The antibody Fv in this series covers a patch of short strands and neighbouring loops, where an exposed proline sits among charged side chains. That surface belongs to a bacterial target, the hypervirulence associated protein TUDOR domain-containing protein.

Target sequence: MTDKFRPGDPVEWNSHGGIAKGKVKKKLTSRTRIKGHQVAASPDNPEYLVETASGAQAAHKPSALRKAGQEDKA

Starting Fv: VH: EVQLVQSGAEVKKPGASVKVSCKASGYTFTTPYYHWVRQAPGQGLEWIGYIFPRYGLITYARKFQGRVTMTADTSTSTVYMELSSLRSEDTAVYYCARGSLTVGTAFDYWGQGTLVTVSS VL: DVQVTQSPSSLSASVGDRVTITCRSSQSNDDDDWQNLISWYLHKPGKAPQLLIYENSNRASGVPDRFSGSGSGTDFTLTISSLQPEDFATYYCQQEWDDTYTFGQGTKVEIK

The two are predicted to dock like this:
Amino acid sequence: MTDKFRPGDPVEWNSHGGIAKGKVKKKLTSRTRIKGHQVAASPDNPEYLVETASGAQAAHKPSALRKAGQEDKA
Amino acid sequence: EVQLVQSGAEVKKPGASVKVSCKASGYTFTTPYYHWVRQAPGQGLEWIGYIFPRYGLITYARKFQGRVTMTADTSTSTVYMELSSLRSEDTAVYYCARGSLTVGTAFDYWGQGTLVTVSS
Amino acid sequence: DVQVTQSPSSLSASVGDRVTITCRSSQSNDDDDWQNLISWYLHKPGKAPQLLIYENSNRASGVPDRFSGSGSGTDFTLTISSLQPEDFATYYCQQEWDDTYTFGQGTKVEIK
Repeated sequence: MTDKFRPGDPVEWNSHGGIAKGKVKKKLTSRTRIKGHQVAASPDNPEYLVETASGAQAAHKPSALRKAGQEDKA
Repeated sequence: EVQLVQSGAEVKKPGASVKVSCKASGYTFTTPYYHWVRQAPGQGLEWIGYIFPRYGLITYARKFQGRVTMTADTSTSTVYMELSSLRSEDTAVYYCARGSLTVGTAFDYWGQGTLVTVSS
Repeated sequence: DVQVTQSPSSLSASVGDRVTITCRSSQSNDDDDWQNLISWYLHKPGKAPQLLIYENSNRASGVPDRFSGSGSGTDFTLTISSLQPEDFATYYCQQEWDDTYTFGQGTKVEIK
């Protein structure tokens, strides 16, 4: 398994006591900074940059993201 | 029998606005992206933007930022593209296209096209 | 913005010919771990574009197996193994990058 999520995938994640929704923007495989927050990603522990409809960005591990429509495929 | 059926041809004067509709059928309306693409006479295909109604995701190509508005009505399974401040170079056939998640970032079904003519 | 450049801009061919069209992305793989993914479309005047190939090499439903896609990195090809009368059309490649979609300028395939 090389990539769980790809750019353009619509995804959901838990945030601030609710469900956030957005699009995958980029895979992160190195230490970086997203909106002033340190992200300790690596090739073995990648994270994904996601963006909401309002333009808010965050980084999340693959396990924290769900693809749109997955609830019917379980 | 996926179908995307667009509204009819329009003739507009410079400075007006046009709103094109695209009605989807044969699948669950909220599962894909809806893209708008145009082709001016003698030109290639040009991407305008998309809407993903389920999450309210909207992106416009930089060229159209400020002049285009995309909306969706889930009760009628219809997406809309409105282009304002029309110019003669906006004369084109406008297509809506479905971006199913099963084909990655490709557009697997297209509407029949709507000719918009901008003339004085 | 990513540019996607097709070659040639046009070509003339006969029924039965093998035709190859190339598409080059300006987006280098070295800037991201993501593989560039290209789709290919057929477009005839007065008709909607038709998806032929998605994700470089996957044939869309109902597309004849004379159409094949290949390539990786920045260079991609669409091949028509034996050109048929219905294949005279303009072909476009397309890529998504950074939430933006870009079409190549098109390749017109004309009857010789």

All structures and effects here come from comparing computed models, not from measurements. H: and L: mark the binder's heavy and light chains, target residues have no prefix, and numbering is sequential along each chain. Each variant is built on and compared with the parent sequence, the best design so far.

## A light-chain aromatic exchange

L:Trp34 in CDR-L1 lies against a broad patch including Phe5, Arg6, Pro7 and Lys26, while L:Asp98 in CDR-L3 has no steady partner. What does L:Trp34Ser/L:Asp98Phe do?

Predicted binding is about unchanged, and the parent sequence stays. The serine loses the patch, while the phenylalanine reaches Lys26. Either the tryptophan contributes little or the new ring compensates.

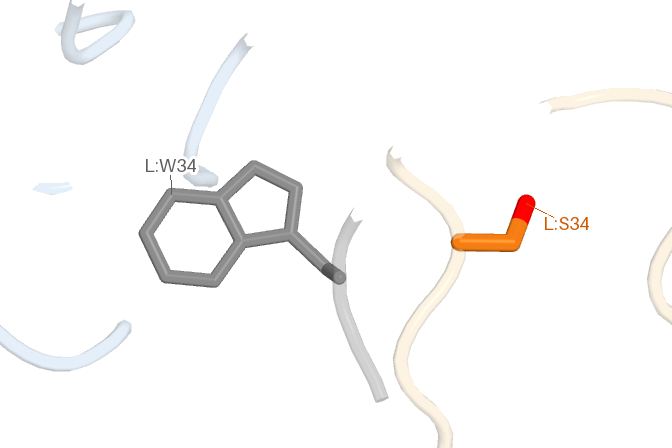
L:Trp34Ser, with the old side chain gray and the new one orange; target residues, blue in other close-ups, are too distant to appear. These views use one predicted model apiece and draw its polar contacts as dashes; the discussion ignores those that don't recur across predictions.

## Isoleucine in CDR-H2

H:Tyr55 rests against Pro10, Val11, Glu12, Lys21 and Ala68, and hydrogen-bonds to Glu12. How does H:Tyr55Ile/L:Asp98Glu, which also lengthens the unengaged aspartate, fare?

It is predicted to impair binding severely, and no reliable pose emerges. Isoleucine has neither ring nor hydroxyl, a likely cause, though the glutamate may contribute.

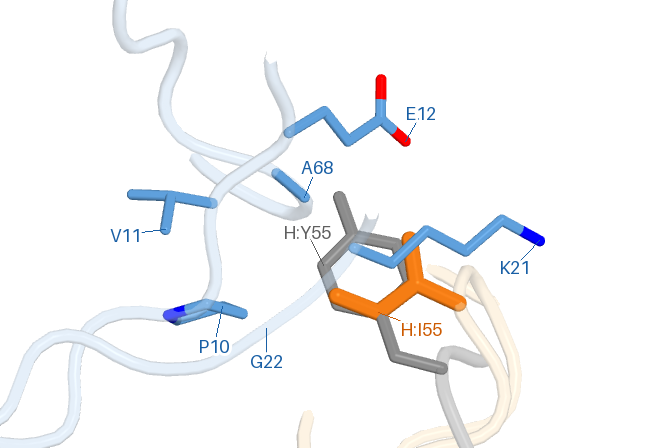
H:Tyr55Ile beside Pro10, Glu12 and Lys21.

## Shifting a glycine

Next to that tyrosine, H:Gly56 grazes Ala53. What follows from H:Tyr55Gly/H:Gly56Glu?

Predicted binding is greatly impaired, with the binder's placement uncertain. Removing the tyrosine's packing could explain this, as could crowding the former glycine position.

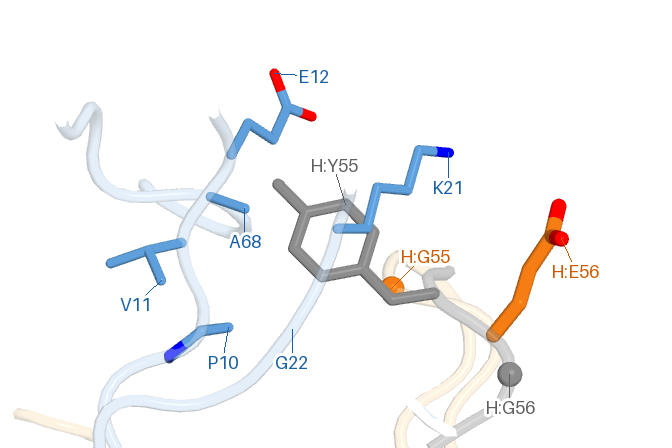
H:Tyr55Gly/H:Gly56Glu near Pro10, Glu12 and Lys21.

## Glycine in CDR-H3

H:Leu101 leans on Pro10. What happens when H:Leu101Gly removes its side chain?

This mutation alone is predicted to impair binding sharply, leaving no dependable pose. Glycine probably gives up nonpolar contact and loosens the loop.

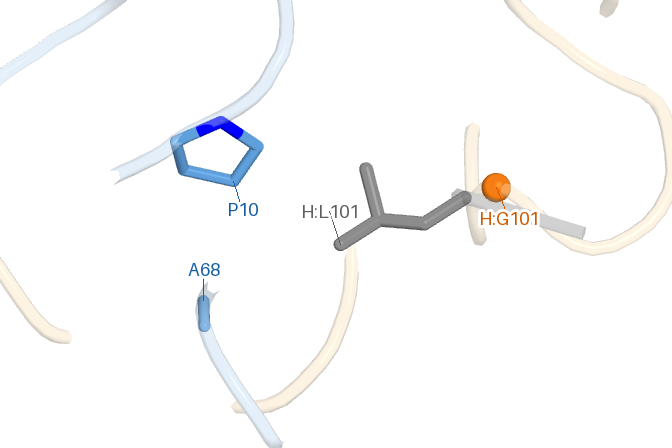
H:Leu101Gly overlaid on the parent's pose, near Pro10 and Ala68.

## Arginine in CDR-H1

H:Tyr33 touches Pro10 and hydrogen-bonds to the Gly8 backbone; L:Asp32 in CDR-L1 makes no lasting contact. What is the effect of H:Tyr33Arg/L:Asp32Ser?

The pair is predicted to impair binding. Its contacts cannot be assigned, but a flexible, charged arginine may cover proline less well than a ring does.

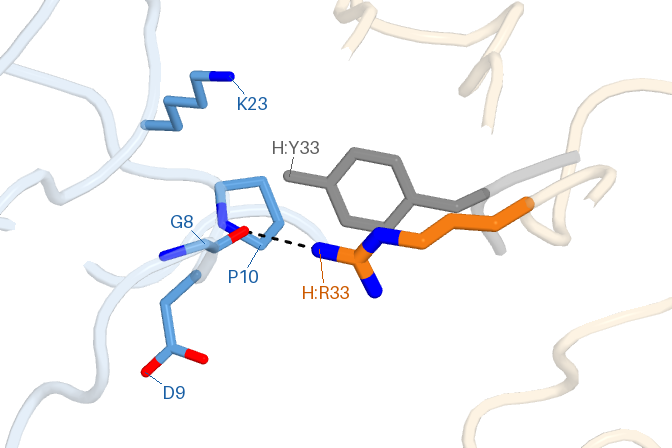
H:Tyr33Arg with Gly8, Asp9, Pro10 and Lys23.

## One loop position in each chain

Neither H:Asp108 in CDR-H3 nor L:Ile38 in CDR-L1 steadily touches the target. Does H:Asp108Tyr/L:Ile38Val matter?

It does: modelled binding is impaired, and the complex is poorly defined. The contacts do not explain why.

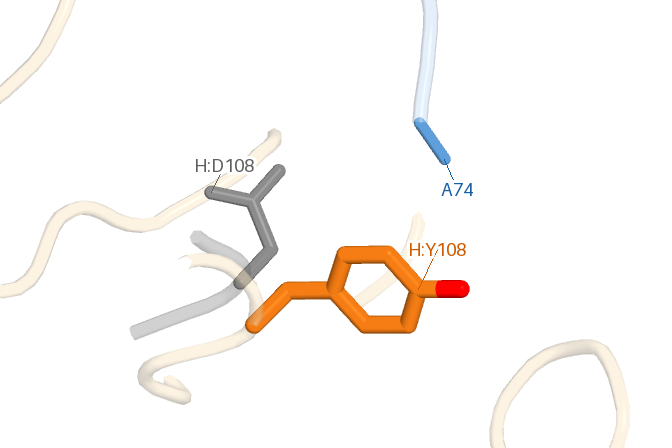
H:Asp108Tyr near Ala74.

## Around Lys23

H:Leu57 in CDR-H2 lies over Gly22, Lys23 and Ala53, and L:Asp99 in CDR-L3 forms a salt bridge with Lys23. How does H:Leu57Tyr/L:Asp99Glu compare?

Enlarging both is predicted to impair binding greatly, without yielding a trustworthy pose. The ring may be too bulky, or the longer acid may misalign the salt bridge.

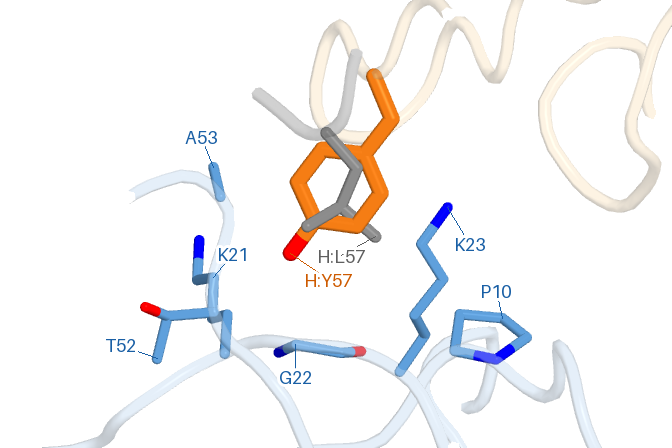
H:Leu57Tyr beside Gly22, Lys23 and Ala53.

## A pair of leucines

What if that tyrosine comes instead with a change to the leucine on Pro10, as H:Leu57Tyr/H:Leu101Met?

Again, predicted binding is severely impaired and the arrangement unresolved. Suspicion falls on the shared H:Leu57Tyr, although neither variant isolates it.

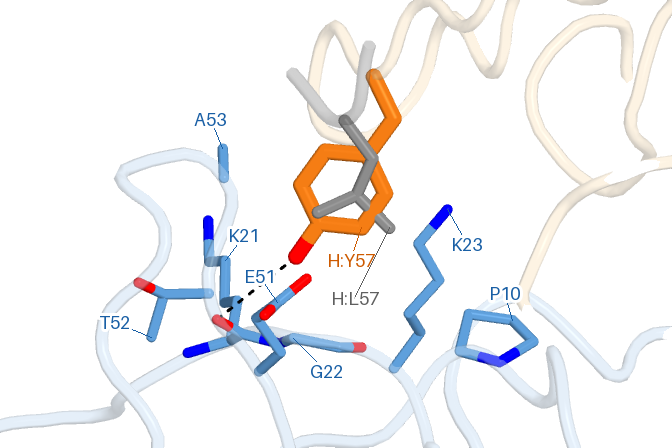
H:Leu57Tyr among Gly22, Lys23, Glu51 and Ala53.

## Histidine in CDR-H2

H:Tyr55His puts a different aromatic ring at the position contacting Pro10, Glu12 and Lys21. How does the interface respond?

The swap is predicted to impair binding heavily, and the model settles on no clear pose. Aromaticity alone seems insufficient: smaller, more polar histidine probably cannot match tyrosine's packing and reach to Glu12.

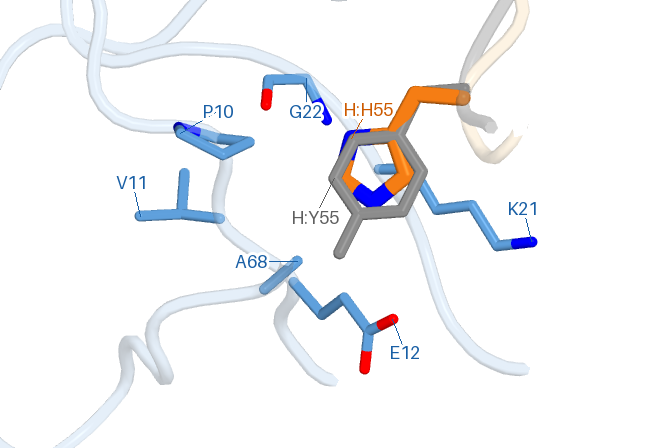
H:Tyr55His with Pro10, Glu12, Lys21 and Ala68.

## Two threonines in CDR-H3

H:Thr102 and H:Thr105 both lack steady target contacts. What comes of H:Thr102Ser/H:Thr105Tyr?

Together they are predicted to improve binding, and both enter the parent sequence. The tyrosine brushes Asp9 and Pro10, the serine remains unengaged, and H:Leu101 leaves Pro10. The ring may help cover the proline, but such light contact is only a partial explanation.

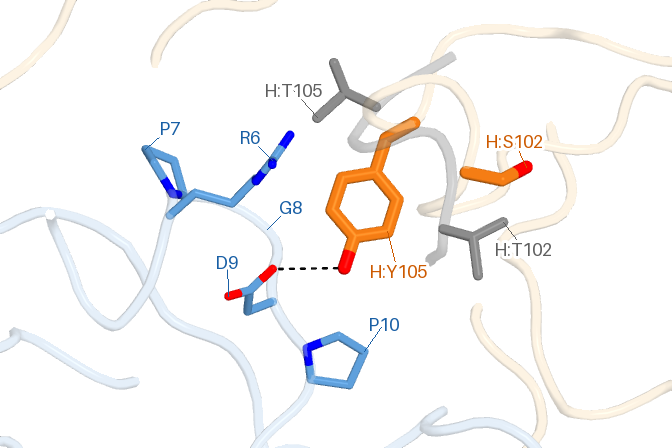
H:Thr102Ser/H:Thr105Tyr with the target stretch from Arg6 to Pro10.

## An aromatic from each chain

H:Phe52 in CDR-H2 presses on Pro10, and L:Trp34 now meets Pro7, Lys26 and Lys27. Where does H:Phe52Arg/L:Trp34Ile lead?

Computed binding is greatly impaired, and the binder sits differently. The arginine skims Lys67, Ala68 and Gly69, while the isoleucine lands on Trp13, His60 and Ala64. Since an earlier variant tolerated losing the tryptophan, replacing the phenylalanine is the likelier cause.

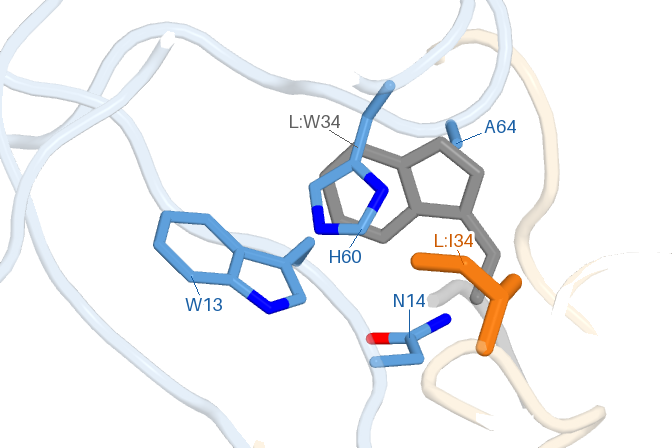
L:Trp34Ile, with the parent overlaid on the new pose, near Trp13, His60 and Ala64.

## A smaller residue and a reversed charge

L:Asp33 in CDR-L1 lightly contacts Asp3 and Lys27. What about H:Phe52Thr/L:Asp33Arg, which also replaces the phenylalanine on Pro10?

This too is predicted to impair binding strongly, with no credible pose. Losing the ring is again a plausible reason, though Lys27 could also repel the arginine.

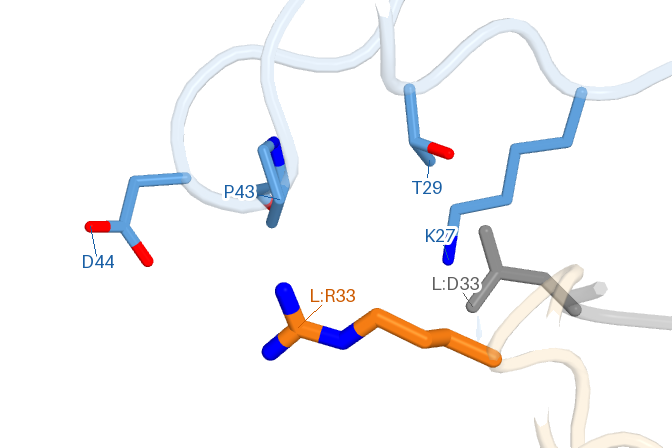
L:Asp33Arg near Lys27, Thr29, Pro43 and Asp44.

## Arginine in CDR-H3

H:Val103 has no regular partner on the target. What does H:Val103Arg change?

It is predicted to improve binding and joins the parent sequence. The arginine lies against Lys73. Elsewhere, H:Thr31 meets Glu71, H:Arg54 hydrogen-bonds to the Gly69 backbone and H:Leu101 reaches Gln70, while L:Trp34 releases Lys26. Arginine and lysine share a charge, so the benefit probably reflects wider engagement of the target's C-terminal tail.

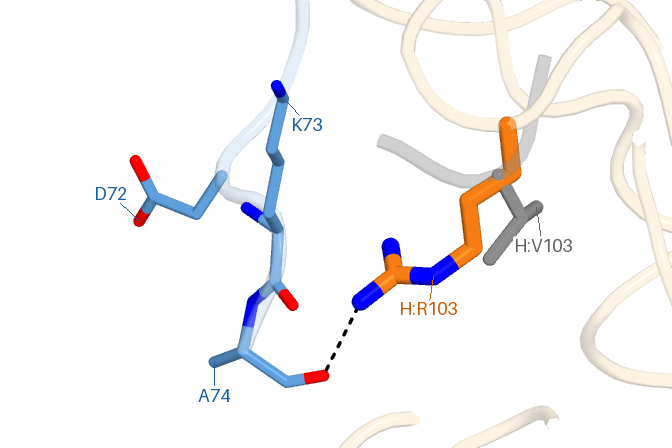
H:Val103Arg, with the parent overlaid on the new pose, beside Asp72, Lys73 and Ala74.

## Methionine and valine in CDR-H2

H:Tyr55 still spans its patch around Glu12, with H:Gly56 just reaching Ala53. How does the nonpolar pair H:Tyr55Met/H:Gly56Val do?

Predicted binding is severely impaired, and the binder cannot be placed reliably. Methionine lacks tyrosine's flat face and hydroxyl, and valine may strain the loop.

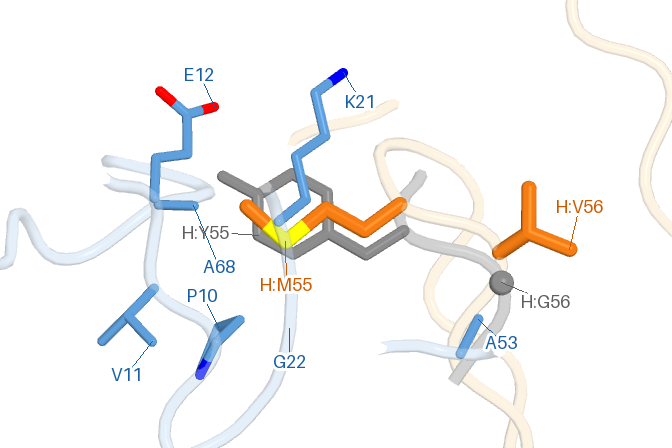
H:Tyr55Met/H:Gly56Val near Pro10, Glu12, Lys21 and Ala53.

## A hydroxyl and a charge

H:Tyr33 still contacts Pro10 and the Gly8 backbone, while L:Asp98 now grazes Pro7 and Lys25. What results from H:Tyr33Phe/L:Asp98Asn?

The pair is predicted to improve binding, and both mutations are kept. Phenylalanine stays on Pro10 without the Gly8 hydrogen bond, and asparagine retains the same faint contacts. The ring appears to matter more than its hydroxyl, though neither mutation can be credited alone.

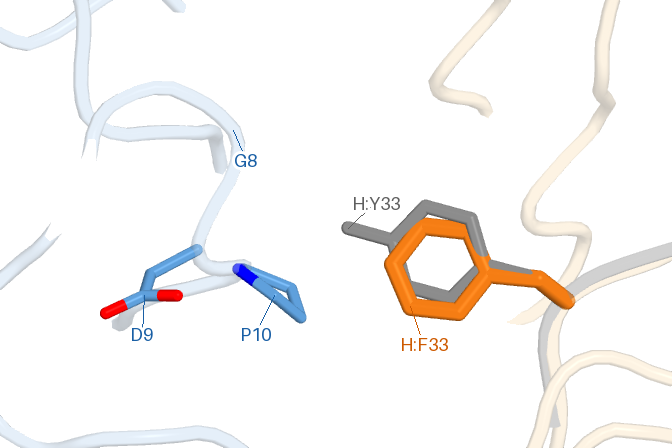
H:Tyr33Phe beside Gly8, Asp9 and Pro10.

## What the predictions favor

The best design carries H:Tyr33Phe/H:Thr102Ser/H:Val103Arg/H:Thr105Tyr/L:Asp98Asn, a combination predicted to improve binding greatly over the start.

Its sequence: VH: EVQLVQSGAEVKKPGASVKVSCKASGYTFTTPFYHWVRQAPGQGLEWIGYIFPRYGLITYARKFQGRVTMTADTSTSTVYMELSSLRSEDTAVYYCARGSLSRGYAFDYWGQGTLVTVSS VL: DVQVTQSPSSLSASVGDRVTITCRSSQSNDDDDWQNLISWYLHKPGKAPQLLIYENSNRASGVPDRFSGSGSGTDFTLTISSLQPEDFATYYCQQEWNDTYTFGQGTKVEIK

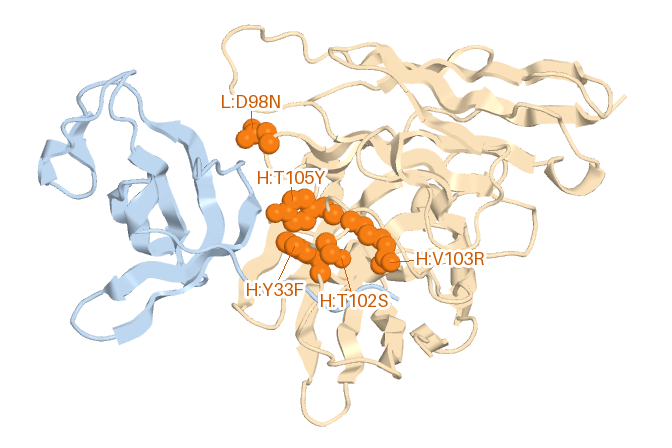
The final complex, with the target pale blue, the binder pale orange and the mutated side chains as orange spheres.

The predictions favor surrounding Pro10 with aromatic and nonpolar side chains: H:Phe33, H:Phe52, H:Tyr55, H:Leu57 and H:Tyr105. The evidence is strongest for H:Tyr55, which combines broad packing with a hydrogen bond to Glu12.

They also favor a CDR-H3 that engages the tail. In the final model, H:Ser100, H:Ser102 and the H:Leu101 backbone hydrogen-bond to Glu71. H:Arg103 is preferred over valine, although its own Lys73 contact does not persist. The light chain supplies acids for the target's basic residues, pairing L:Asp33 with Lys27, L:Glu96 with Arg6 and L:Asp99 with Lys23.

The models argue against replacing H:Tyr55 or reducing H:Leu101 to glycine. Less directly, since these mutations came in pairs, they disfavor removing the rings at H:33 and H:52 or enlarging H:Leu57 to tyrosine.